# Designing a minibinder for a core-binding domain protein

The target is a core-binding (CB) domain-containing protein from Gammaproteobacteria.

Target sequence: MSSPFIEQLRADMRLRGYSLKTEKSYLGWVRQYIFFHKKQHPKKLGSNEVREFLSWLANERHVAINTQKTALNALVYLYQKALGITLGDLNFSLATKQRQLPVVLSPNAVVNITLVRLAR

Starting binder: MLVNLSPEEKAEFARKIDFGKEGTALKEQLLEENGGELSPEAEEFMDYIYDVKDKELDEEFNQ

This is the structural model for those sequences.
Amino acid sequence: MSSPFIEQLRADMRLRGYSLKTEKSYLGWVRQYIFFHKKQHPKKLGSNEVREFLSWLANERHVAINTQKTALNALVYLYQKALGITLGDLNFSLATKQRQLPVVLSPNAVVNITLVRLAR
Amino acid sequence: MLVNLSPEEKAEFARKIDFGKEGTALKEQLLEENGGELSPEAEEFMDYIYDVKDKELDEEFNQ
Repeated sequence: MSSPFIEQLRADMRLRGYSLKTEKSYLGWVRQYIFFHKKQHPKKLGSNEVREFLSWLANERHVAINTQKTALNALVYLYQKALGITLGDLNFSLATKQRQLPVVLSPNAVVNITLVRLAR
Repeated sequence: MLVNLSPEEKAEFARKIDFGKEGTALKEQLLEENGGELSPEAEEFMDYIYDVKDKELDEEFNQ
């Protein structure tokens, strides 16, 4: 058993009729969000932390707009459906230009990924 | 590119990654390399990392 919290979300989404693809996608984003905030339980967090993560995706990582929308939908599900917590006004822009940027990672992770790509 | 990592290299990468930021950046990179979707190989790699990280969540949330 990996995580009771993750398994509870998985069961909840299945009861609500979410597709397997949506289930995997949302759990992935929920994990990324939790780890972005130092593994704090989402009940201890709220709208500010959601905005911070999504703003980082948009403004620092420059991810595609559809990726930002999927991450938003996953976190709205987490708080409003799974936890029963209403999010306040998230009031941020999802507008970003898609561009080619180097991946920004820690030195160890960047070196490993870059070497794997260049080895081809 | 991911097919060149041994099982041991994948396991060490998954343990050492700063998952909150580096994991998100890796997911973004894998999406970009495949036109906005994860390839089957990239999906397997992310699932493996998720399994490793889910064990960390269990330990953290039970404290």

All structures and outcomes here are a model's predictions, plausible but untested by experiment.

## Around the target's Arg31, Gln32 and Phe35

Q: What do F19L and F45L do together? Phe19, in the binder's second helix, rests on the target's Arg31, Gln32 and Phe35. Phe45, in its third, makes no lasting target contact.

A: The design ranks higher than the start and becomes the current lead, carrying both swaps forward. Leu19 keeps the same partners, while the target's Gln32 trades a hydrogen bond with binder Gly23 for bonds with binder Lys27 and Tyr50. This design alone cannot credit either swap.

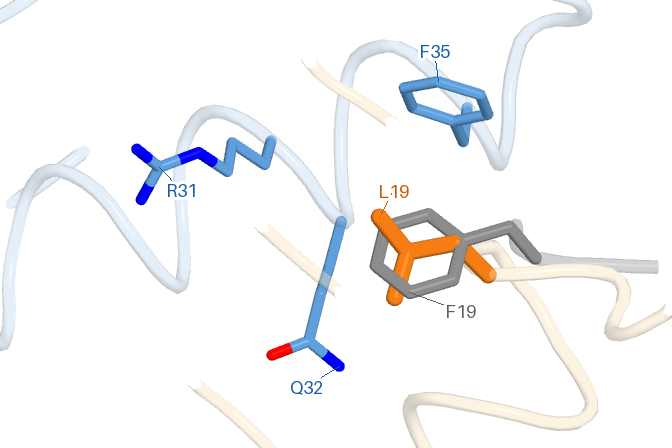
F19L beside target Arg31, Gln32 and Phe35, with the old side chain gray, the new one orange and target residues blue. Here and below, any dashes link polar atoms that lie close in one sampled model; the text follows the consensus of the predictions, so the two can differ.

Q: What about D54L? Asp54, in the binder's third helix, touches the target's Ser2 and forms a salt bridge with its Arg31.

A: It ranks far below the current lead, and no reliable bound arrangement emerges. Leucine cannot pair with arginine's positive charge, so the swap probably removes an anchor.

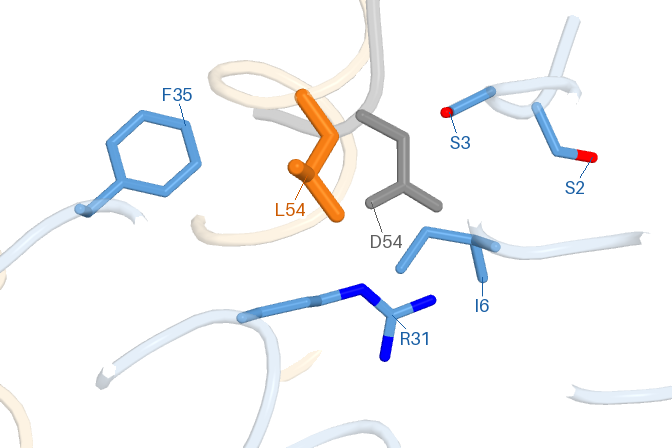
D54L laid onto the earlier pose, near target Ser2, Arg31 and Phe35.

Q: How does K53I fare? The binder's neighboring Lys53 lies against the target's Phe35.

A: The swap is predicted to weaken binding greatly. Ile53 touches target Arg31 as well as Phe35, but binder Leu19 loses Arg31 and Gln32. The branched side chain may displace Leu19 from their shared patch.

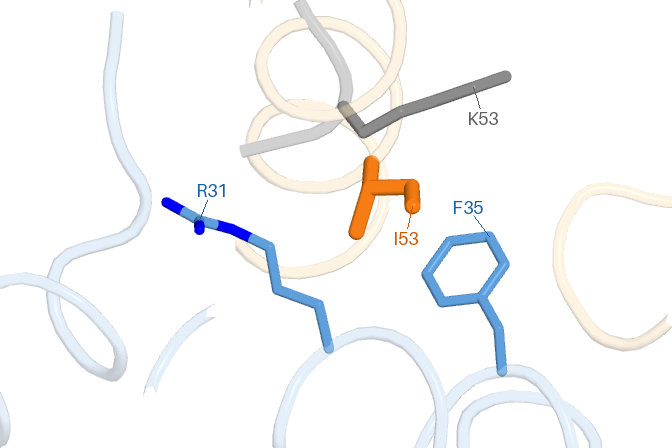
K53I with target Arg31 and Phe35.

Q: What follows from L19S, where the binder's leucine covers target Arg31, Gln32 and Phe35?

A: The design ranks far worse. The binder shifts, and Ser19 keeps Phe35 and makes a backbone hydrogen bond with Gln32, but loses Arg31. Serine is probably too small and polar to cover this surface.

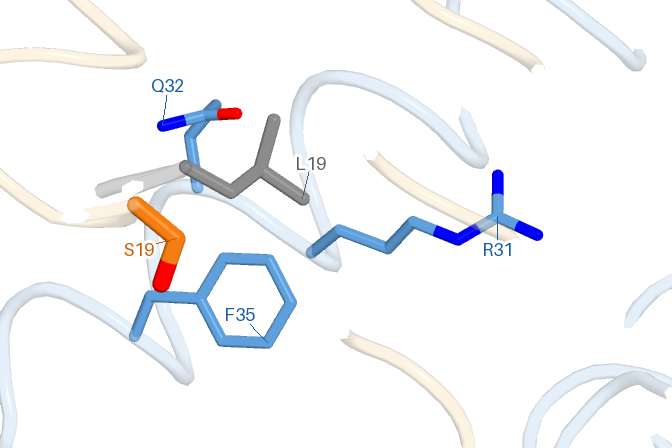
L19S with target Arg31, Gln32 and Phe35.

Q: And L19N, facing those same target residues?

A: It scores far below the current lead. Asn19 retains only Phe35 and, as with serine, binder Lys27 loses its hydrogen bond to Gln32. Asparagine is close to leucine in size, which suggests that nonpolar character matters here.

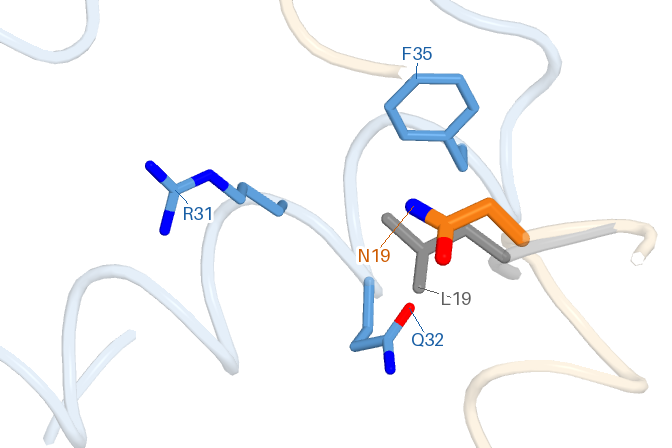
L19N with target Arg31, Gln32 and Phe35.

## Along the binder's second and third helices

Q: What does E32F change? Glu32, in the binder's second helix, has no regular partner on the target.

A: The ranking hardly moves, and the swap is not kept. In a shifted pose, Phe32 meets the target's Arg99 and Pro102, apparently adding little.

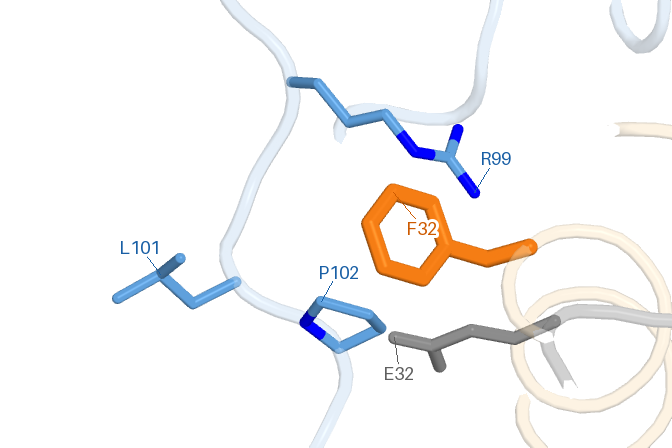
E32F with target Arg99, Leu101 and Pro102.

Q: What happens with G20I? Gly20, in the same binder helix, only grazes the target's Gln32, Phe35, Phe36, Phe53 and Trp56.

A: It is predicted to destabilize the complex severely. Ile20 reaches Phe35, Phe36 and Trp56, but binder Lys21 loses Phe36 and Trp56, and binder Leu19 loses Gln32. Having no side chain may let glycine's neighbors settle close to the target.

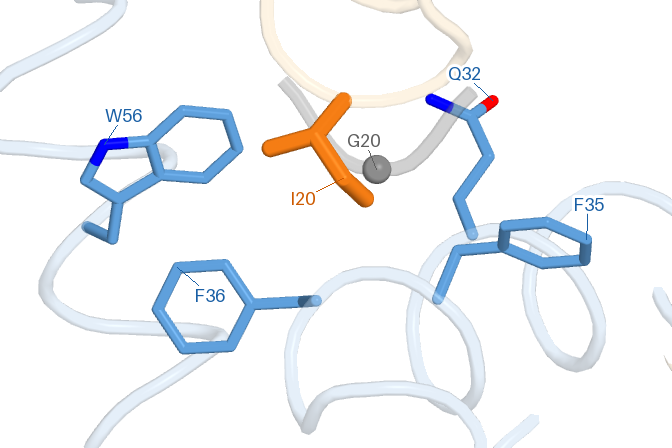
G20I with target Gln32, Phe35, Phe36 and Trp56.

Q: How do K53Y and D54H fare together? Binder Lys53 rests on target Phe35, while binder Asp54 meets target Ser2 and pairs with Arg31.

A: The design ranks far lower. The binder sits differently, with Tyr53 finding no stable partner and His54 touching Arg31 and hydrogen bonding to it. Losing the salt bridge may contribute, but the swaps cannot be separated.

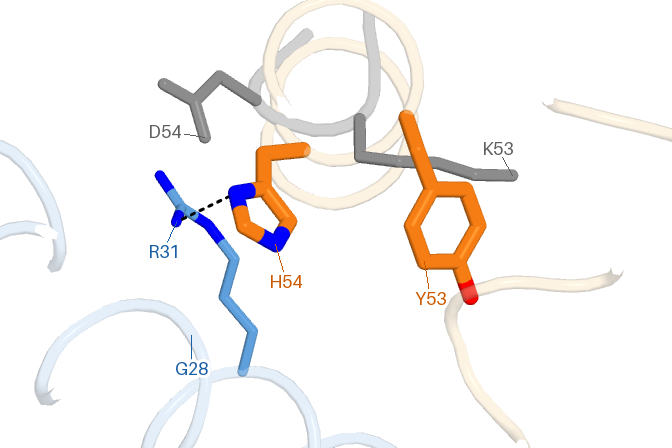
D54H and K53Y near target Gly28 and Arg31, with the old binder laid onto the new pose.

Q: What about E32D, which shortens a binder glutamate that makes no lasting target contact?

A: It scores about level with the current lead, which stays. Asp32 also finds no regular partner, suggesting that this position contributes little.

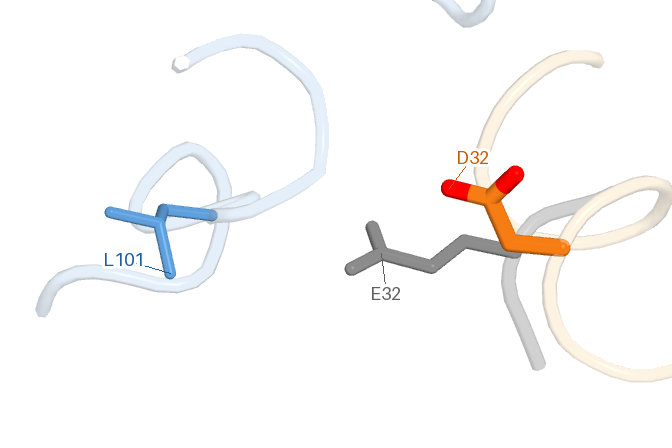
E32D near target Leu101.

Q: What comes of K53M with E60M? In the binder's third helix, Lys53 touches target Phe35, and Glu60 forms a salt bridge with target Lys39.

A: The pair ranks far worse. Met60 touches Lys39 without pairing charges. Met53 adds target Arg31 while binder Leu19 loses Arg31 and Gln32, echoing K53I. Either swap could contribute.

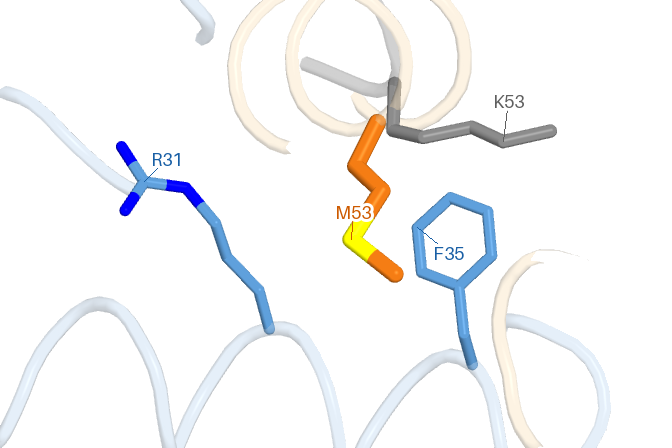
K53M with target Arg31 and Phe35.

## Toward the target's C-terminal stretch

Q: What does E22A do? Glu22, in the binder's second helix, just brushes the target's Asn112.

A: The ranking is essentially unchanged, so Glu22 stays. Ala22 contacts target Leu118, and binder Gly23 regains its backbone hydrogen bond to target Gln32, with no evident net benefit.

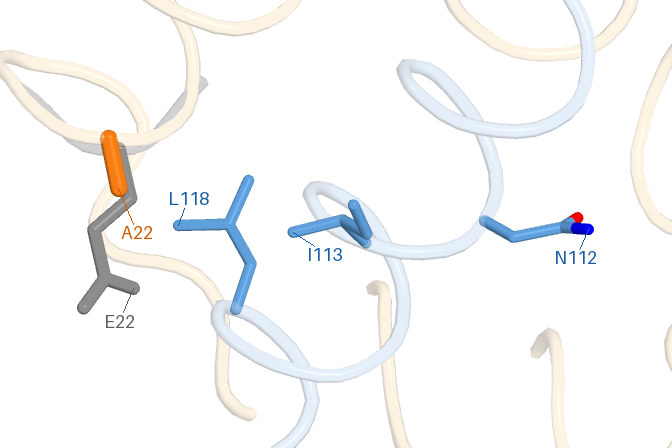
E22A with target Asn112, Ile113 and Leu118.

Q: What if F13Q accompanies K53I? Phe13, in the binder's first helix, skims target Val116, while binder Lys53 leans on target Phe35.

A: This design scores far below the current lead. The pose shifts, and Gln13 only grazes target Asn108 and Asn112. Ile53 again reaches target Arg31 as binder Leu19 loses Arg31 and Gln32. K53I alone caused a large drop, so it could explain this one.

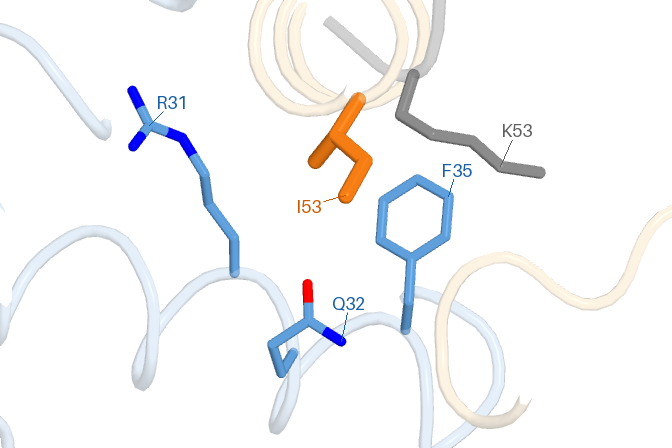
K53I near target Arg31, Gln32 and Phe35, with the old binder laid onto the new pose.

Q: How does Q29E fare? Gln29, in the binder's second helix, makes faint contact with target Leu105 and Ile113.

A: It roughly ties with the current lead and is set aside. Glu29 settles against target Ala109 and Ile113, but neither offers a complementary charge, which may limit any gain.

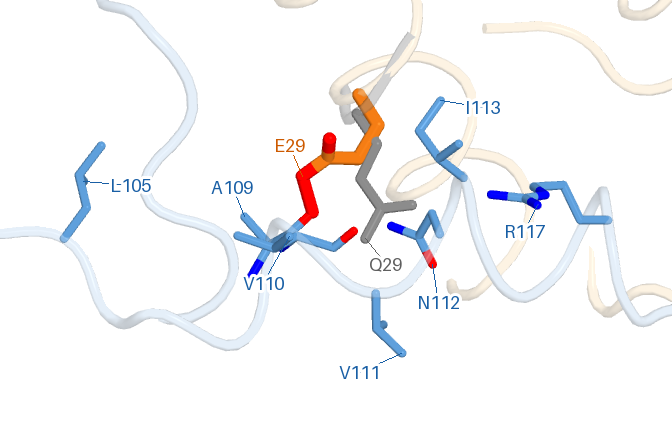
Q29E with nearby target residues, including Leu105, Ala109 and Ile113.

## The central patch and its flanks

Q: What happens when L19F restores the original residue but leaves binder Leu45 in place? Leu19 contacts target Arg31, Gln32 and Phe35.

A: The design ranks lower. Phe19 keeps those partners and adds a backbone hydrogen bond with Gln32, but binder Lys27 and Tyr50 lose their bonds to that glutamine. This isolates a benefit from Leu19, perhaps because it leaves Gln32 more room than a ring does.

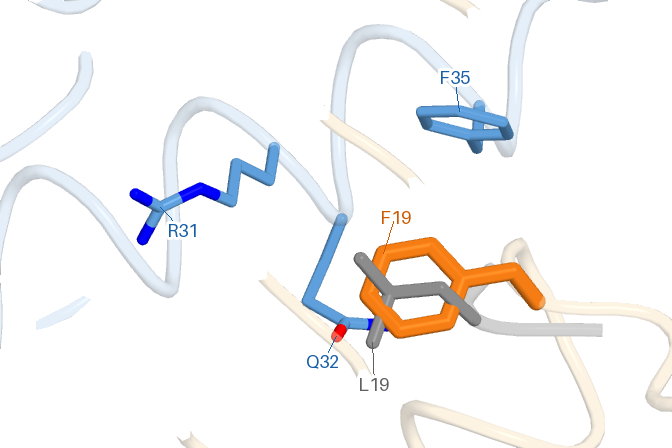
L19F with target Arg31, Gln32 and Phe35.

Q: What do Y50Q and D54N do together? In the binder's third helix, Tyr50 lies over target Gly28, Arg31 and Gln32, hydrogen bonding to the last. Binder Asp54 touches target Ser2 and pairs with Arg31.

A: They are predicted to weaken binding sharply, and the binder cannot be placed with confidence. Losing the aromatic ring, the negative charge or both could be responsible.

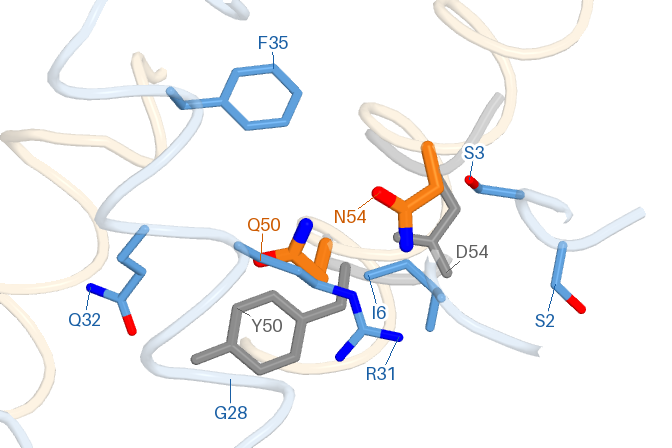
D54N and Y50Q laid onto the earlier pose, near target Ser2, Gly28, Arg31 and Gln32.

Q: What about D58A? Asp58, farther along the binder's third helix, rests against the target's Pro4.

A: It scores above the current lead and takes its place. Ala58 only brushes target Ser2, Ser3 and Pro4, while binder Leu57 regains contact with target Lys39. Alanine may help by favoring the helix and removing a charge that had no salt bridge to the target.

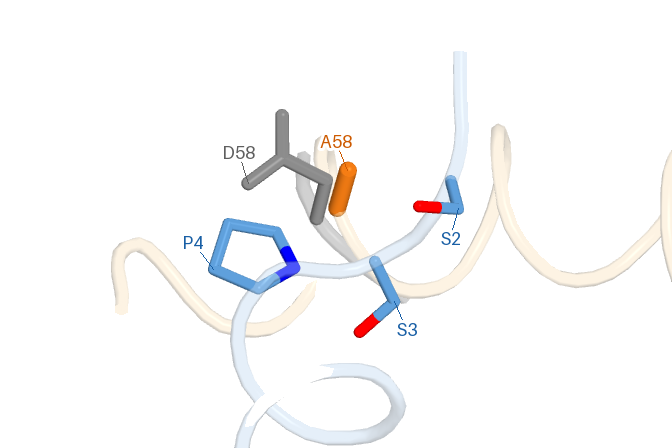
D58A with target Ser2, Ser3 and Pro4.

Q: What does E60M do alone? The binder's Glu60 lies against target Lys39 and pairs with its charge.

A: The design ranks worse, so Glu60 stays. The binder shifts, Met60 scarcely reaches Lys39, and binder Leu57 loses that contact. The acid probably helps hold this end of the helix in place.

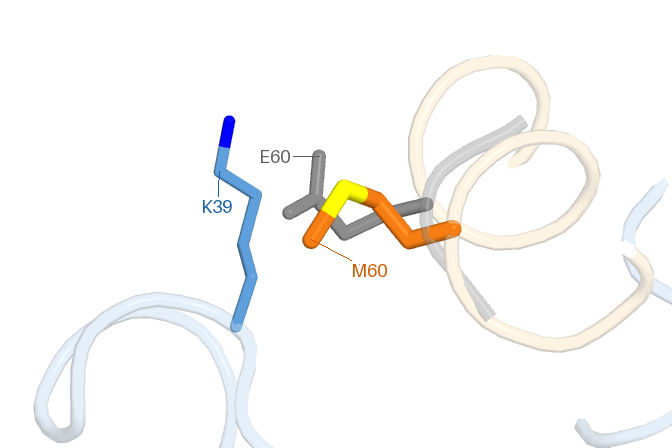
E60M with target Lys39.

Q: How does T24Y fare? Thr24, in the binder's second helix, hydrogen bonds to target Gln32 and touches target Trp56.

A: The swap is predicted to stabilize the complex, and this design becomes the current lead. In a shifted pose, Tyr24 contacts target Trp29, Val63, Thr67 and Val103 and makes a backbone hydrogen bond with Gln32. Binder Glu22 gains a salt bridge to target Arg61. The ring probably fills a largely nonpolar hollow, outweighing contacts lost by binder Leu19, Lys27 and Glu28.

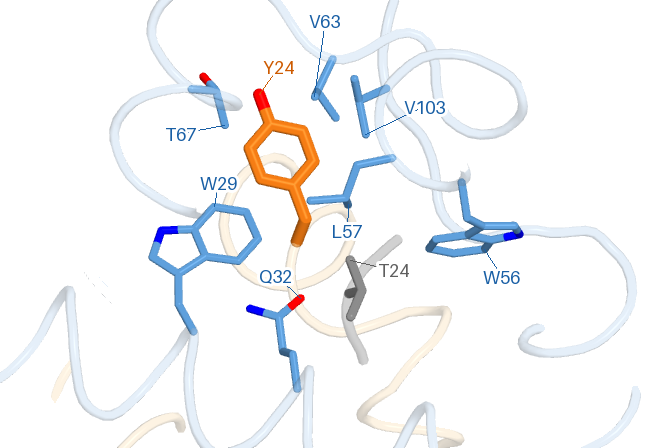
T24Y with target Trp29, Gln32, Trp56, Val63, Thr67 and Val103.

## The whole interface

The best design combines F19L, T24Y, F45L and D58A. It ranks far higher than the start, and its interface is predicted with confidence.

Final binder: MLVNLSPEEKAEFARKIDLGKEGYALKEQLLEENGGELSPEAEELMDYIYDVKDKELAEEFNQ

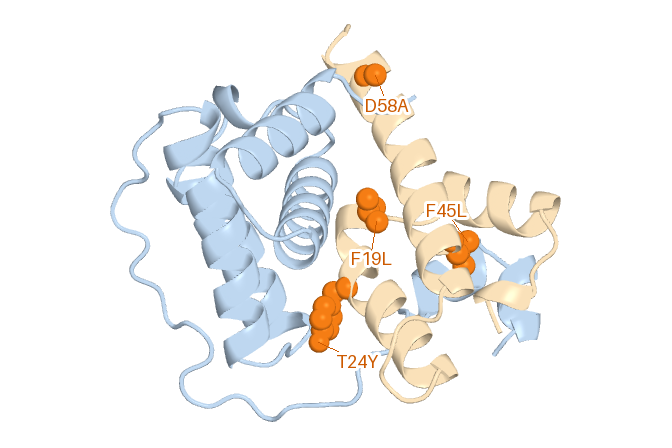
The final complex, with the target pale blue, the binder pale orange and side chains that differ from the start as orange spheres.

The predictions favor a binder centered on the target's Arg31, Gln32 and Phe35. In the binder's second helix, that means a medium-sized nonpolar leucine at 19, glycine at 20, and tyrosine at 24 reaching toward target Trp29 and Val63.

In the binder's third helix, they favor Lys53 against target Phe35, acids at 54 and 60 facing target Arg31 and Lys39, and a small alanine at 58. Binder Tyr50 also meets Arg31, and binder Leu57 and Phe61 cover the nonpolar surface around target Ile34, though none of these is tested alone.

The predictions disfavor serine, asparagine or phenylalanine at binder position 19, a bulky isoleucine at 20, hydrophobic replacements for Lys53, and loss of the charge at 54 or 60. The swaps tried at 22, 29 and 32 make little difference, so a new contact at the edge is not in itself a predicted gain.